User: The target is archaeal large ribosomal subunit protein eL20: MKAYRVVGKFPNGRTIQDFSQDVVATDEDDARHRVESSFGSRHRVTRRAMNIASIEQIDPATSTEPKVISAFRDGAPSAPAASSEEE

The starting minibinder is: PPPLLTFKEIKEALKTLPVEEAFDVFYDAIERQGDELSDAMIQELFIILEAKYEAYQKEKQNN

Here is the predicted structure of the unmutated complex.
Amino acid sequence: MKAYRVVGKFPNGRTIQDFSQDVVATDEDDARHRVESSFGSRHRVTRRAMNIASIEQIDPATSTEPKVISAFRDGAPSAPAASSEEE
Amino acid sequence: PPPLLTFKEIKEALKTLPVEEAFDVFYDAIERQGDELSDAMIQELFIILEAKYEAYQKEKQNN
Repeated sequence: MKAYRVVGKFPNGRTIQDFSQDVVATDEDDARHRVESSFGSRHRVTRRAMNIASIEQIDPATSTEPKVISAFRDGAPSAPAASSEEE
Repeated sequence: PPPLLTFKEIKEALKTLPVEEAFDVFYDAIERQGDELSDAMIQELFIILEAKYEAYQKEKQNN
């Protein structure tokens, strides 16, 4: 898992706003899909109209996003899905 | 309700209308004709709308 910073623009009311969102993903395509999913739950028009300008891998230590902080806080490789569910 | 526009007509409207009306045309097109517009078409419309909005914002700041 890596940390990515996704930057772009979207229409909001009668404005166009910039966005910057840090996500945990395996690659750039995964990061794009996660950001698009997040917008899909907000507004149907915004999701289809949003424009992603860049996707950049970042050092997780530079992120203030809680999900990124939580994912990299322990500094360990990802644990198995669940130790009690191992088959 | 307003009549539906072709993609070409939507593009021309976004280019010619004031910024506020351009936003209304943009949203209306996606809400009513979204199934007929590809993601690439919507991105093209957004680029036109963005250019108009930024020009408007720049003019407003110079005054």

All structures and binding outcomes here are predicted, not measured.

For the first trial, tell me if mutating the binder's Asp24 to Val, Ile30 to Gly and Glu31 to Tyr compromises binding.

Model: Yes, predicted binding is badly compromised. Asp24 forms a salt bridge with target Arg14, Ile30 rests against target Val45, and Glu31 only grazes it. The variant cannot be placed reliably, but losing a charge pair and putting glycine in a helix may both hurt. The starting design remains the template, the best so far.

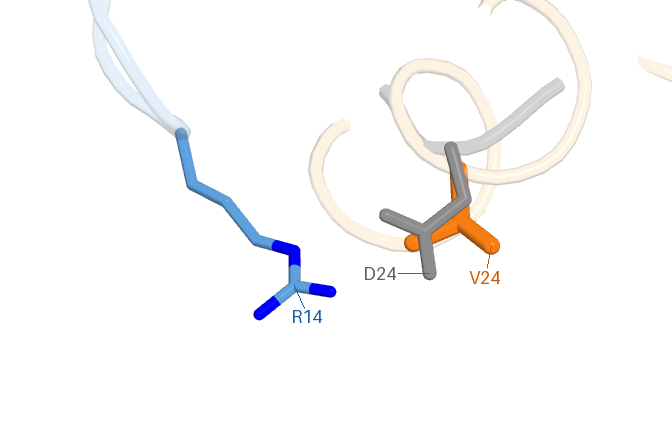
Asp24 to Val is overlaid on the earlier pose near target Arg14, with the old side chain gray, the new orange and target residues blue. Here and below, any dashes link polar atoms that lie close in one sampled model; the text counts only contacts that most of the models share.

User: Could you estimate whether Glu20 to Ile, Phe23 to Trp and Tyr27 to Trp strengthen, weaken or preserve binding?

Model: They weaken it, by this estimate. All three positions keep their contacts, and Trp23 adds packing on target Pro11 and a hydrogen bond to target Arg14's backbone. However, binder Phe26 leaves target Ala49, and binder Gln43 loses its bond to target Asn51. The larger rings may disturb the fit elsewhere.

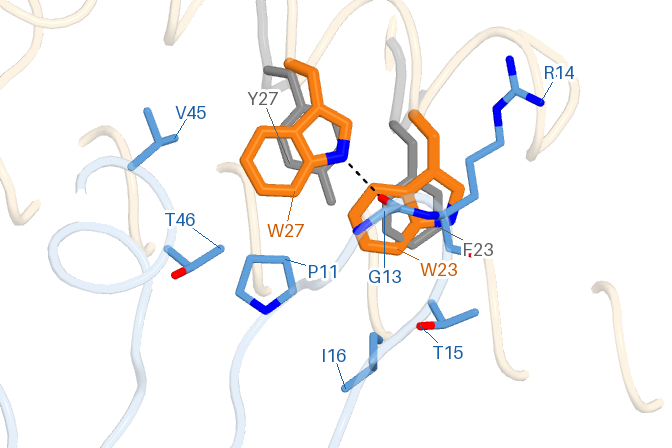
Phe23 to Trp and Tyr27 to Trp appear with target Pro11, Gly13, Arg14 and Val45.

User: What would you expect from Phe23 to Gln and Gly34 to Gln?

Model: Expect weaker binding, likely. In the template, Phe23 lies across target Arg14, Thr15 and Ile16, while Gly34's backbone hydrogen-bonds to target Arg48. The new contacts are uncertain, though glutamine probably replaces a broad aromatic surface poorly.

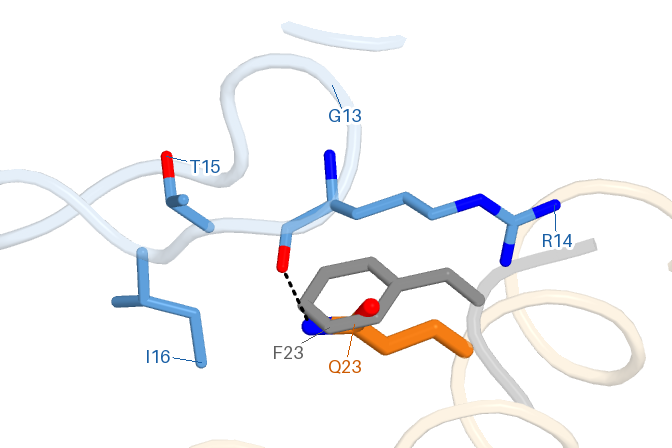
Phe23 to Gln is shown beside target Arg14, Thr15 and Ile16.

User: Tell me if Phe26 to Val and Tyr53 to Leu compromise binding.

Model: Yes, modelled binding suffers. Phe26, on the binder's second helix, touches target Pro11 and Ala49; Tyr53, on the third, touches target Thr15 and Ile16. Smaller side chains may cover less of this surface, but no dependable pose shows that.

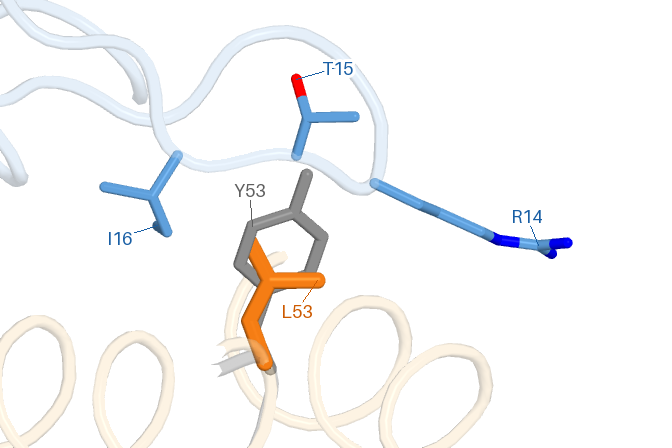
Tyr53 to Leu appears near target Arg14, Thr15 and Ile16.

User: What is your best estimate for Phe23 to Arg and Glu50 to Asp?

Model: They weaken binding greatly, by this estimate. The variant's placement is unresolved. Replacing Phe23 could put a positive charge against target Arg14, while the shorter aspartate may not reproduce Glu50's salt bridge to target Lys9 or its packing against target Ile16.

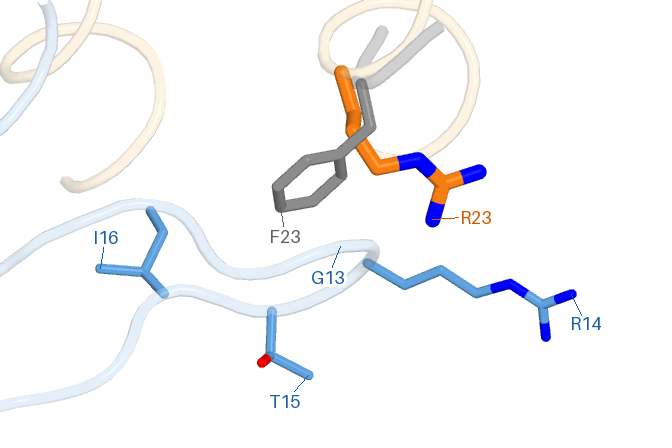
Phe23 to Arg is drawn with target Arg14, Thr15 and Ile16.

User: What would you expect if Tyr27 to Leu, Gly34 to Trp and Asp39 to Trp were applied?

Model: Expect weaker binding, probably. Tyr27 meets target Pro11, Gly13 and Val45 and hydrogen-bonds to that glycine's backbone. Gly34's backbone and Asp39's charge both hold target Arg48. Two bulky rings might crowd the arginine, although no trustworthy pose emerges.

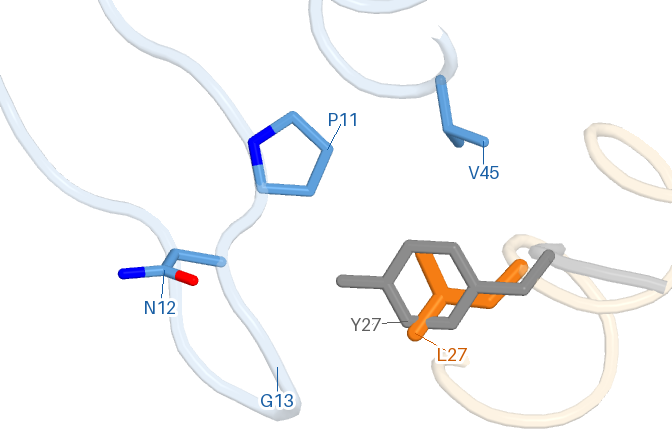
Tyr27 to Leu is shown with target Pro11, Gly13 and Val45.

User: Tell me if Ile30 to Glu and Glu50 to Met compromise binding.

Model: They don't; they strengthen predicted binding, and this becomes the template. Glu30 keeps isoleucine's contact with target Val45, adds salt bridges to target Arg44 and Arg48, and bonds to Arg44 through its backbone. Binder Asp35 also pairs with that arginine. Met50 gives up the salt bridge to target Lys9 but lies against target Lys9, Ile16 and now Asn51. An acid plausibly suits the two arginines, though either mutation could be responsible.

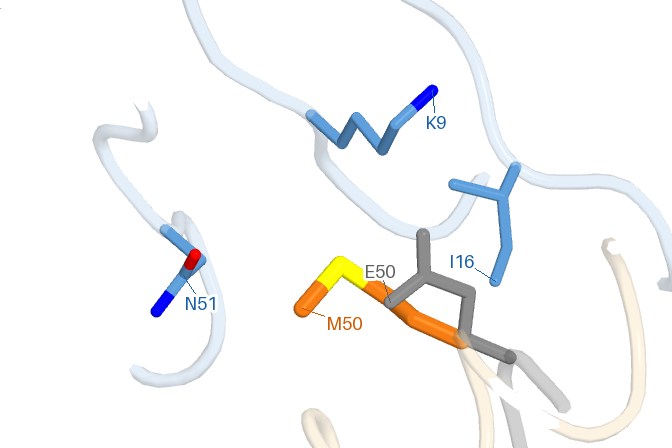
Glu50 to Met appears beside target Lys9, Ile16 and Asn51.

User: Would you estimate that Glu20 to Trp, Phe23 to Thr and Gln43 to Ile strengthen, weaken or preserve binding?

Model: They weaken it sharply, by this estimate, and leave the pose uncertain. Glu20 and Phe23 normally meet target Arg14, and Gln43 hydrogen-bonds to target Asn51 and the target backbone from Arg48 to Met50. Isoleucine's side chain cannot make such bonds, and threonine offers less surface than phenylalanine, so both may contribute.

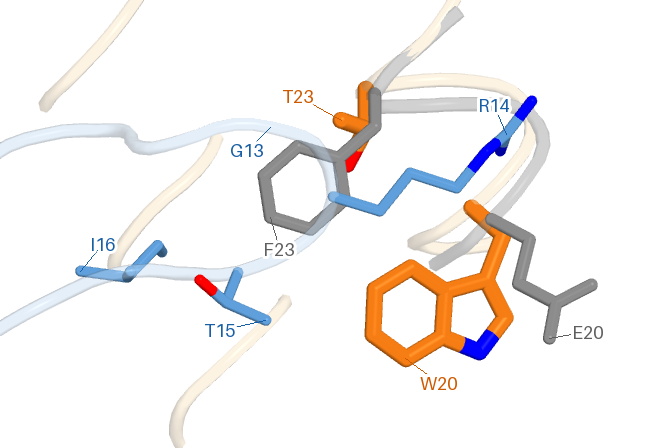
Phe23 to Thr and Glu20 to Trp are shown near target Arg14, Thr15 and Ile16.

User: What should I expect from Ile42 to Val, Phe46 to Trp and Met50 to His?

Model: Expect much weaker binding. Along the binder's third helix, Ile42 touches target Arg48 and Ala49, while Phe46 and Met50 share target Lys9, Ile16 and Asn51. Changing size and polarity together may spoil this fit, but the new arrangement is too uncertain to read.

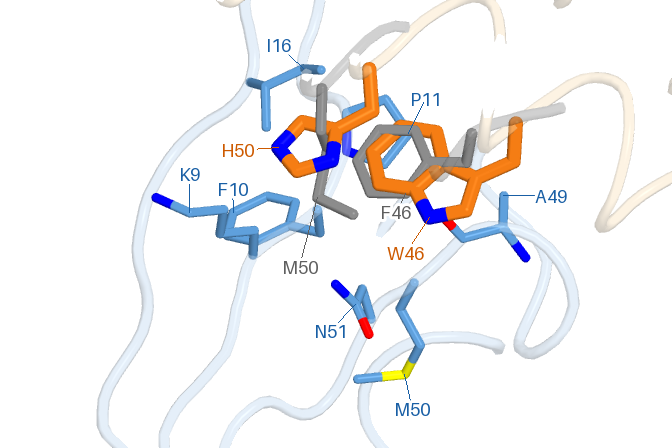
Phe46 to Trp and Met50 to His appear with target Lys9, Phe10, Pro11, Ile16 and Asn51.

User: Tell me if Glu30 to Phe, Asp39 to His and Ile42 to Arg compromise binding.

Model: Yes, severely, in the prediction. Phe30 contacts target Val45, Arg48 and Ala49 but lacks glutamate's salt bridges. His39 loses the bridge to target Arg48, and Arg42 only brushes that residue, where isoleucine sat against it. Binder Asp35 gains a bridge to it, yet removing two acids and adding a base probably mismatches this positive patch.

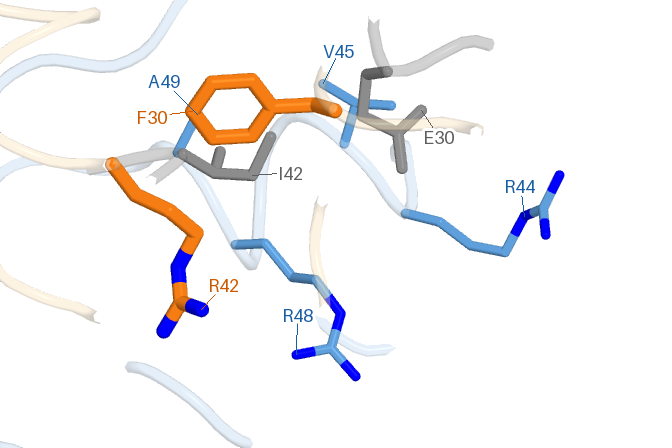
Glu30 to Phe and Ile42 to Arg are drawn with target Arg44, Val45, Arg48 and Ala49.

User: Could you give me your best estimate for Tyr27 to Leu and Glu30 to Ile?

Model: Binding weakens, by this estimate. Both new side chains rest only on target Val45. The hydrogen bond to target Gly13 and the salt bridges to target Arg44 and Arg48 disappear, suggesting that nonpolar contact alone does not make up for them.

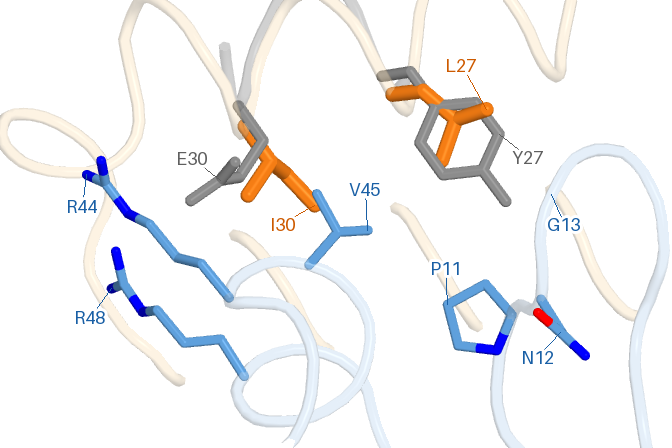
Glu30 to Ile and Tyr27 to Leu appear near target Gly13, Arg44, Val45 and Arg48.

User: What would you expect from Glu12 to Arg, Glu20 to Asp and Phe46 to Met?

Model: Expect stronger binding, probably; all three enter the template. Position 12, on the binder's first helix, makes no lasting target contact either way, and Asp20 still touches target Arg14. Met46 retains target Phe10, Pro11, Ile16 and Ala49 but here drops Lys9 and Asn51. Flexible methionine might fit more comfortably, but the contacts do not explain the gain.

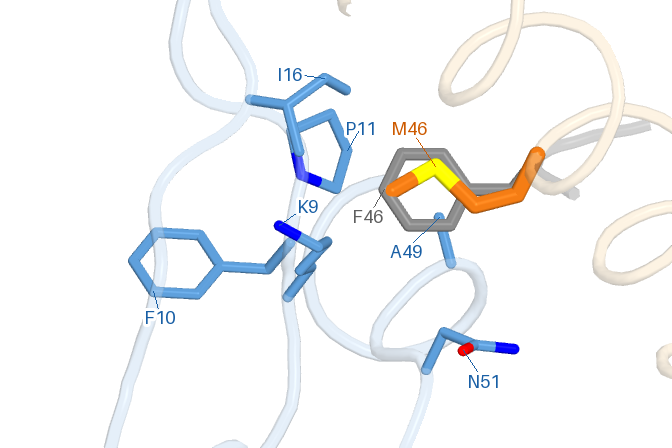
Phe46 to Met is shown among target Lys9, Phe10, Pro11, Ile16, Ala49 and Asn51.

User: Tell me if Ile47 to Gln and Glu59 to Ala compromise binding.

Model: Yes, computed binding is weaker. Binder position 47 only skims target Asn51 before and after, and position 59 has no steady contact in either design. The interface offers no clear reason.

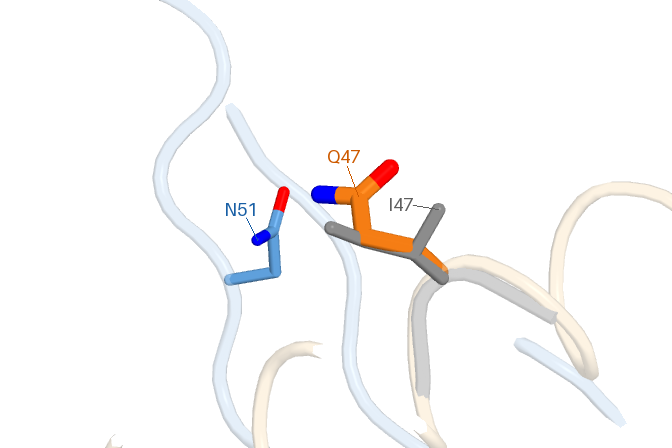
Ile47 to Gln appears beside target Asn51.

User: By your estimate, do Tyr27 to Phe, Glu30 to Met and Glu54 to Gln strengthen, weaken or preserve binding?

Model: They weaken predicted binding greatly. Phe27 still meets target Pro11 and Val45 but, lacking the hydroxyl, loses the bond to target Gly13. Met30 keeps only target Val45, and Gln54 gives up a salt bridge to target Lys9. These combined polar losses are the likely cause.

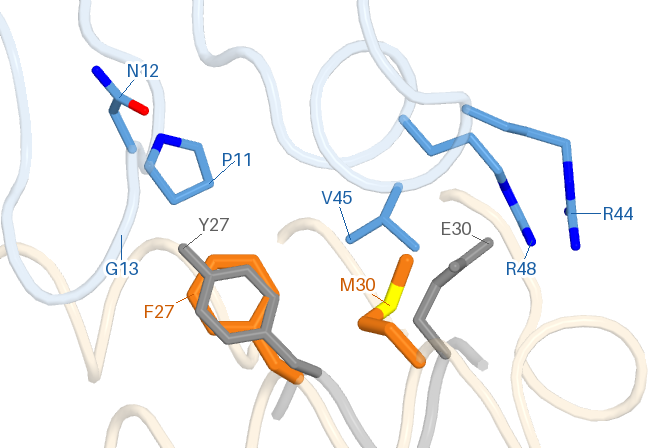
Tyr27 to Phe and Glu30 to Met are drawn with target Pro11, Gly13, Arg44, Val45 and Arg48.

User: What would you expect if Tyr53 to Met, Gln61 to Ala and Asn63 to Gln were applied?

Model: Expect stronger binding, likely, making this the template. Met53 keeps tyrosine's contact with target Ile16 but leaves target Thr15. Positions 61 and 63, at the binder's end, make no consistent contact before or after. The contacts leave this improvement unexplained.

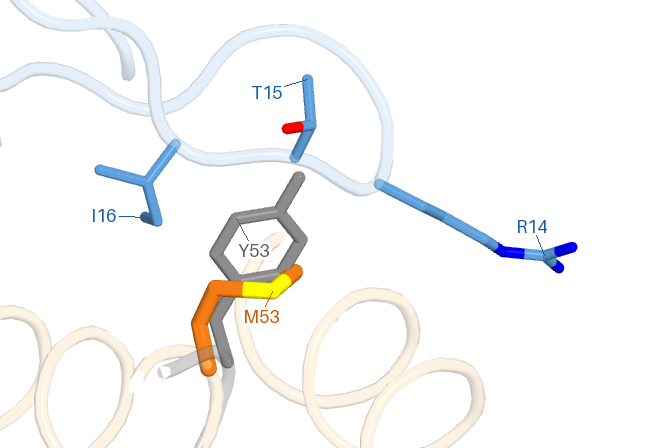
Tyr53 to Met is shown near target Arg14, Thr15 and Ile16.

User: Tell me if Tyr27 to Arg and Met50 to Ser compromise binding.

Model: Yes, predicted binding falls steeply, with no reliable placement. Arginine may poorly replace tyrosine's ring against target Pro11, Gly13 and Val45, and serine is probably too small to span target Lys9, Ile16 and Asn51 as methionine does.

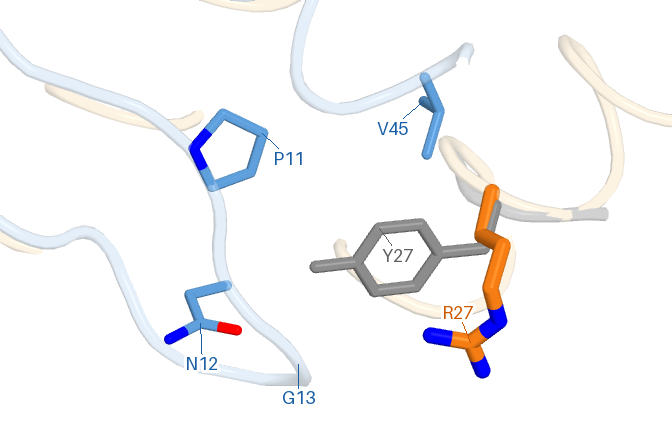
Tyr27 to Arg appears with target Pro11, Gly13 and Val45.

User: What is your best estimate for Asp20 to Val, Glu30 to Lys and Gly34 to Asp?

Model: Much weaker binding, by this estimate. In the template, Asp20 touches target Arg14, Glu30 pairs with target Arg44 and Arg48, and Gly34's backbone bonds to the latter. Lysine could repel both arginines, though the variant's own contacts cannot be established.

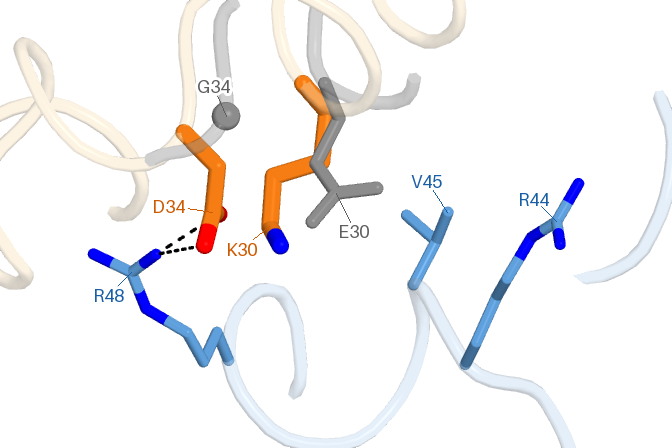
Glu30 to Lys and Gly34 to Asp are shown beside target Arg44, Val45 and Arg48.

User: What would you expect from Asp20 to Glu, Glu30 to Val and Met46 to Phe?

Model: Expect far weaker binding. Glu20 scarcely reaches target Arg14, and Val30 retains target Val45 but neither salt bridge. Phe46 regains target Asn51, while binder Gln43 loses its bonds to target Arg48 and Asn51. Glu20 and Phe46 both served in earlier templates, so the missing acid is a plausible contributor, though it is not isolated.

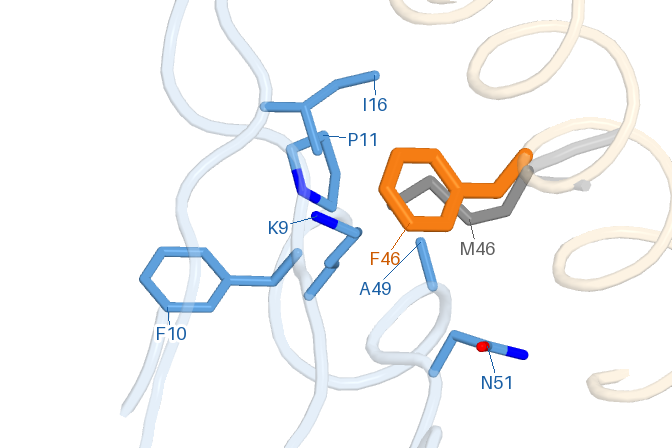
Met46 to Phe is drawn among target Lys9, Phe10, Pro11, Ile16, Ala49 and Asn51.

User: Which design comes out best overall?

Model: The current template, predicted to bind far better than the start: PPPLLTFKEIKRALKTLPVDEAFDVFYDAEERQGDELSDAMIQELMIILMAKMEAYQKEKANQ

It carries Glu12 to Arg, Glu20 to Asp, Ile30 to Glu, Phe46 to Met, Glu50 to Met, Tyr53 to Met, Gln61 to Ala and Asn63 to Gln.

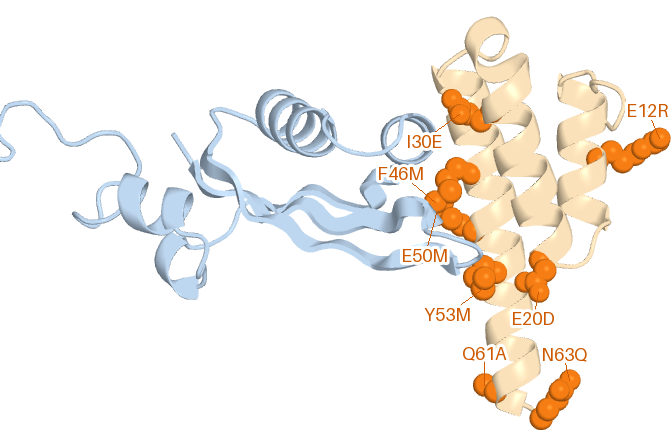
The final complex shows the target in pale blue and the binder in pale orange, with side chains changed from the start as orange spheres.

User: What does this target want from a binder?

Model: The predictions favor acids facing its arginines: binder Glu30 between target Arg44 and Arg48, supported by binder Asp35 and Asp39, and binder Asp24 opposite target Arg14. They favor keeping the binder's aromatic Phe23, Phe26 and Tyr27, with Tyr27 and Gln43 hydrogen-bonding to the target backbone. On the third helix, they favor nonpolar Ile42 and flexible methionines at 46, 50 and 53, the latter three gathered around target Ile16.

They argue against removing the acid at binder position 30, adding positive charge near the target's arginines, replacing binder Gly34, or resizing the rings at 23 and 27. Every trial combines mutations, so each single-position preference remains an inference.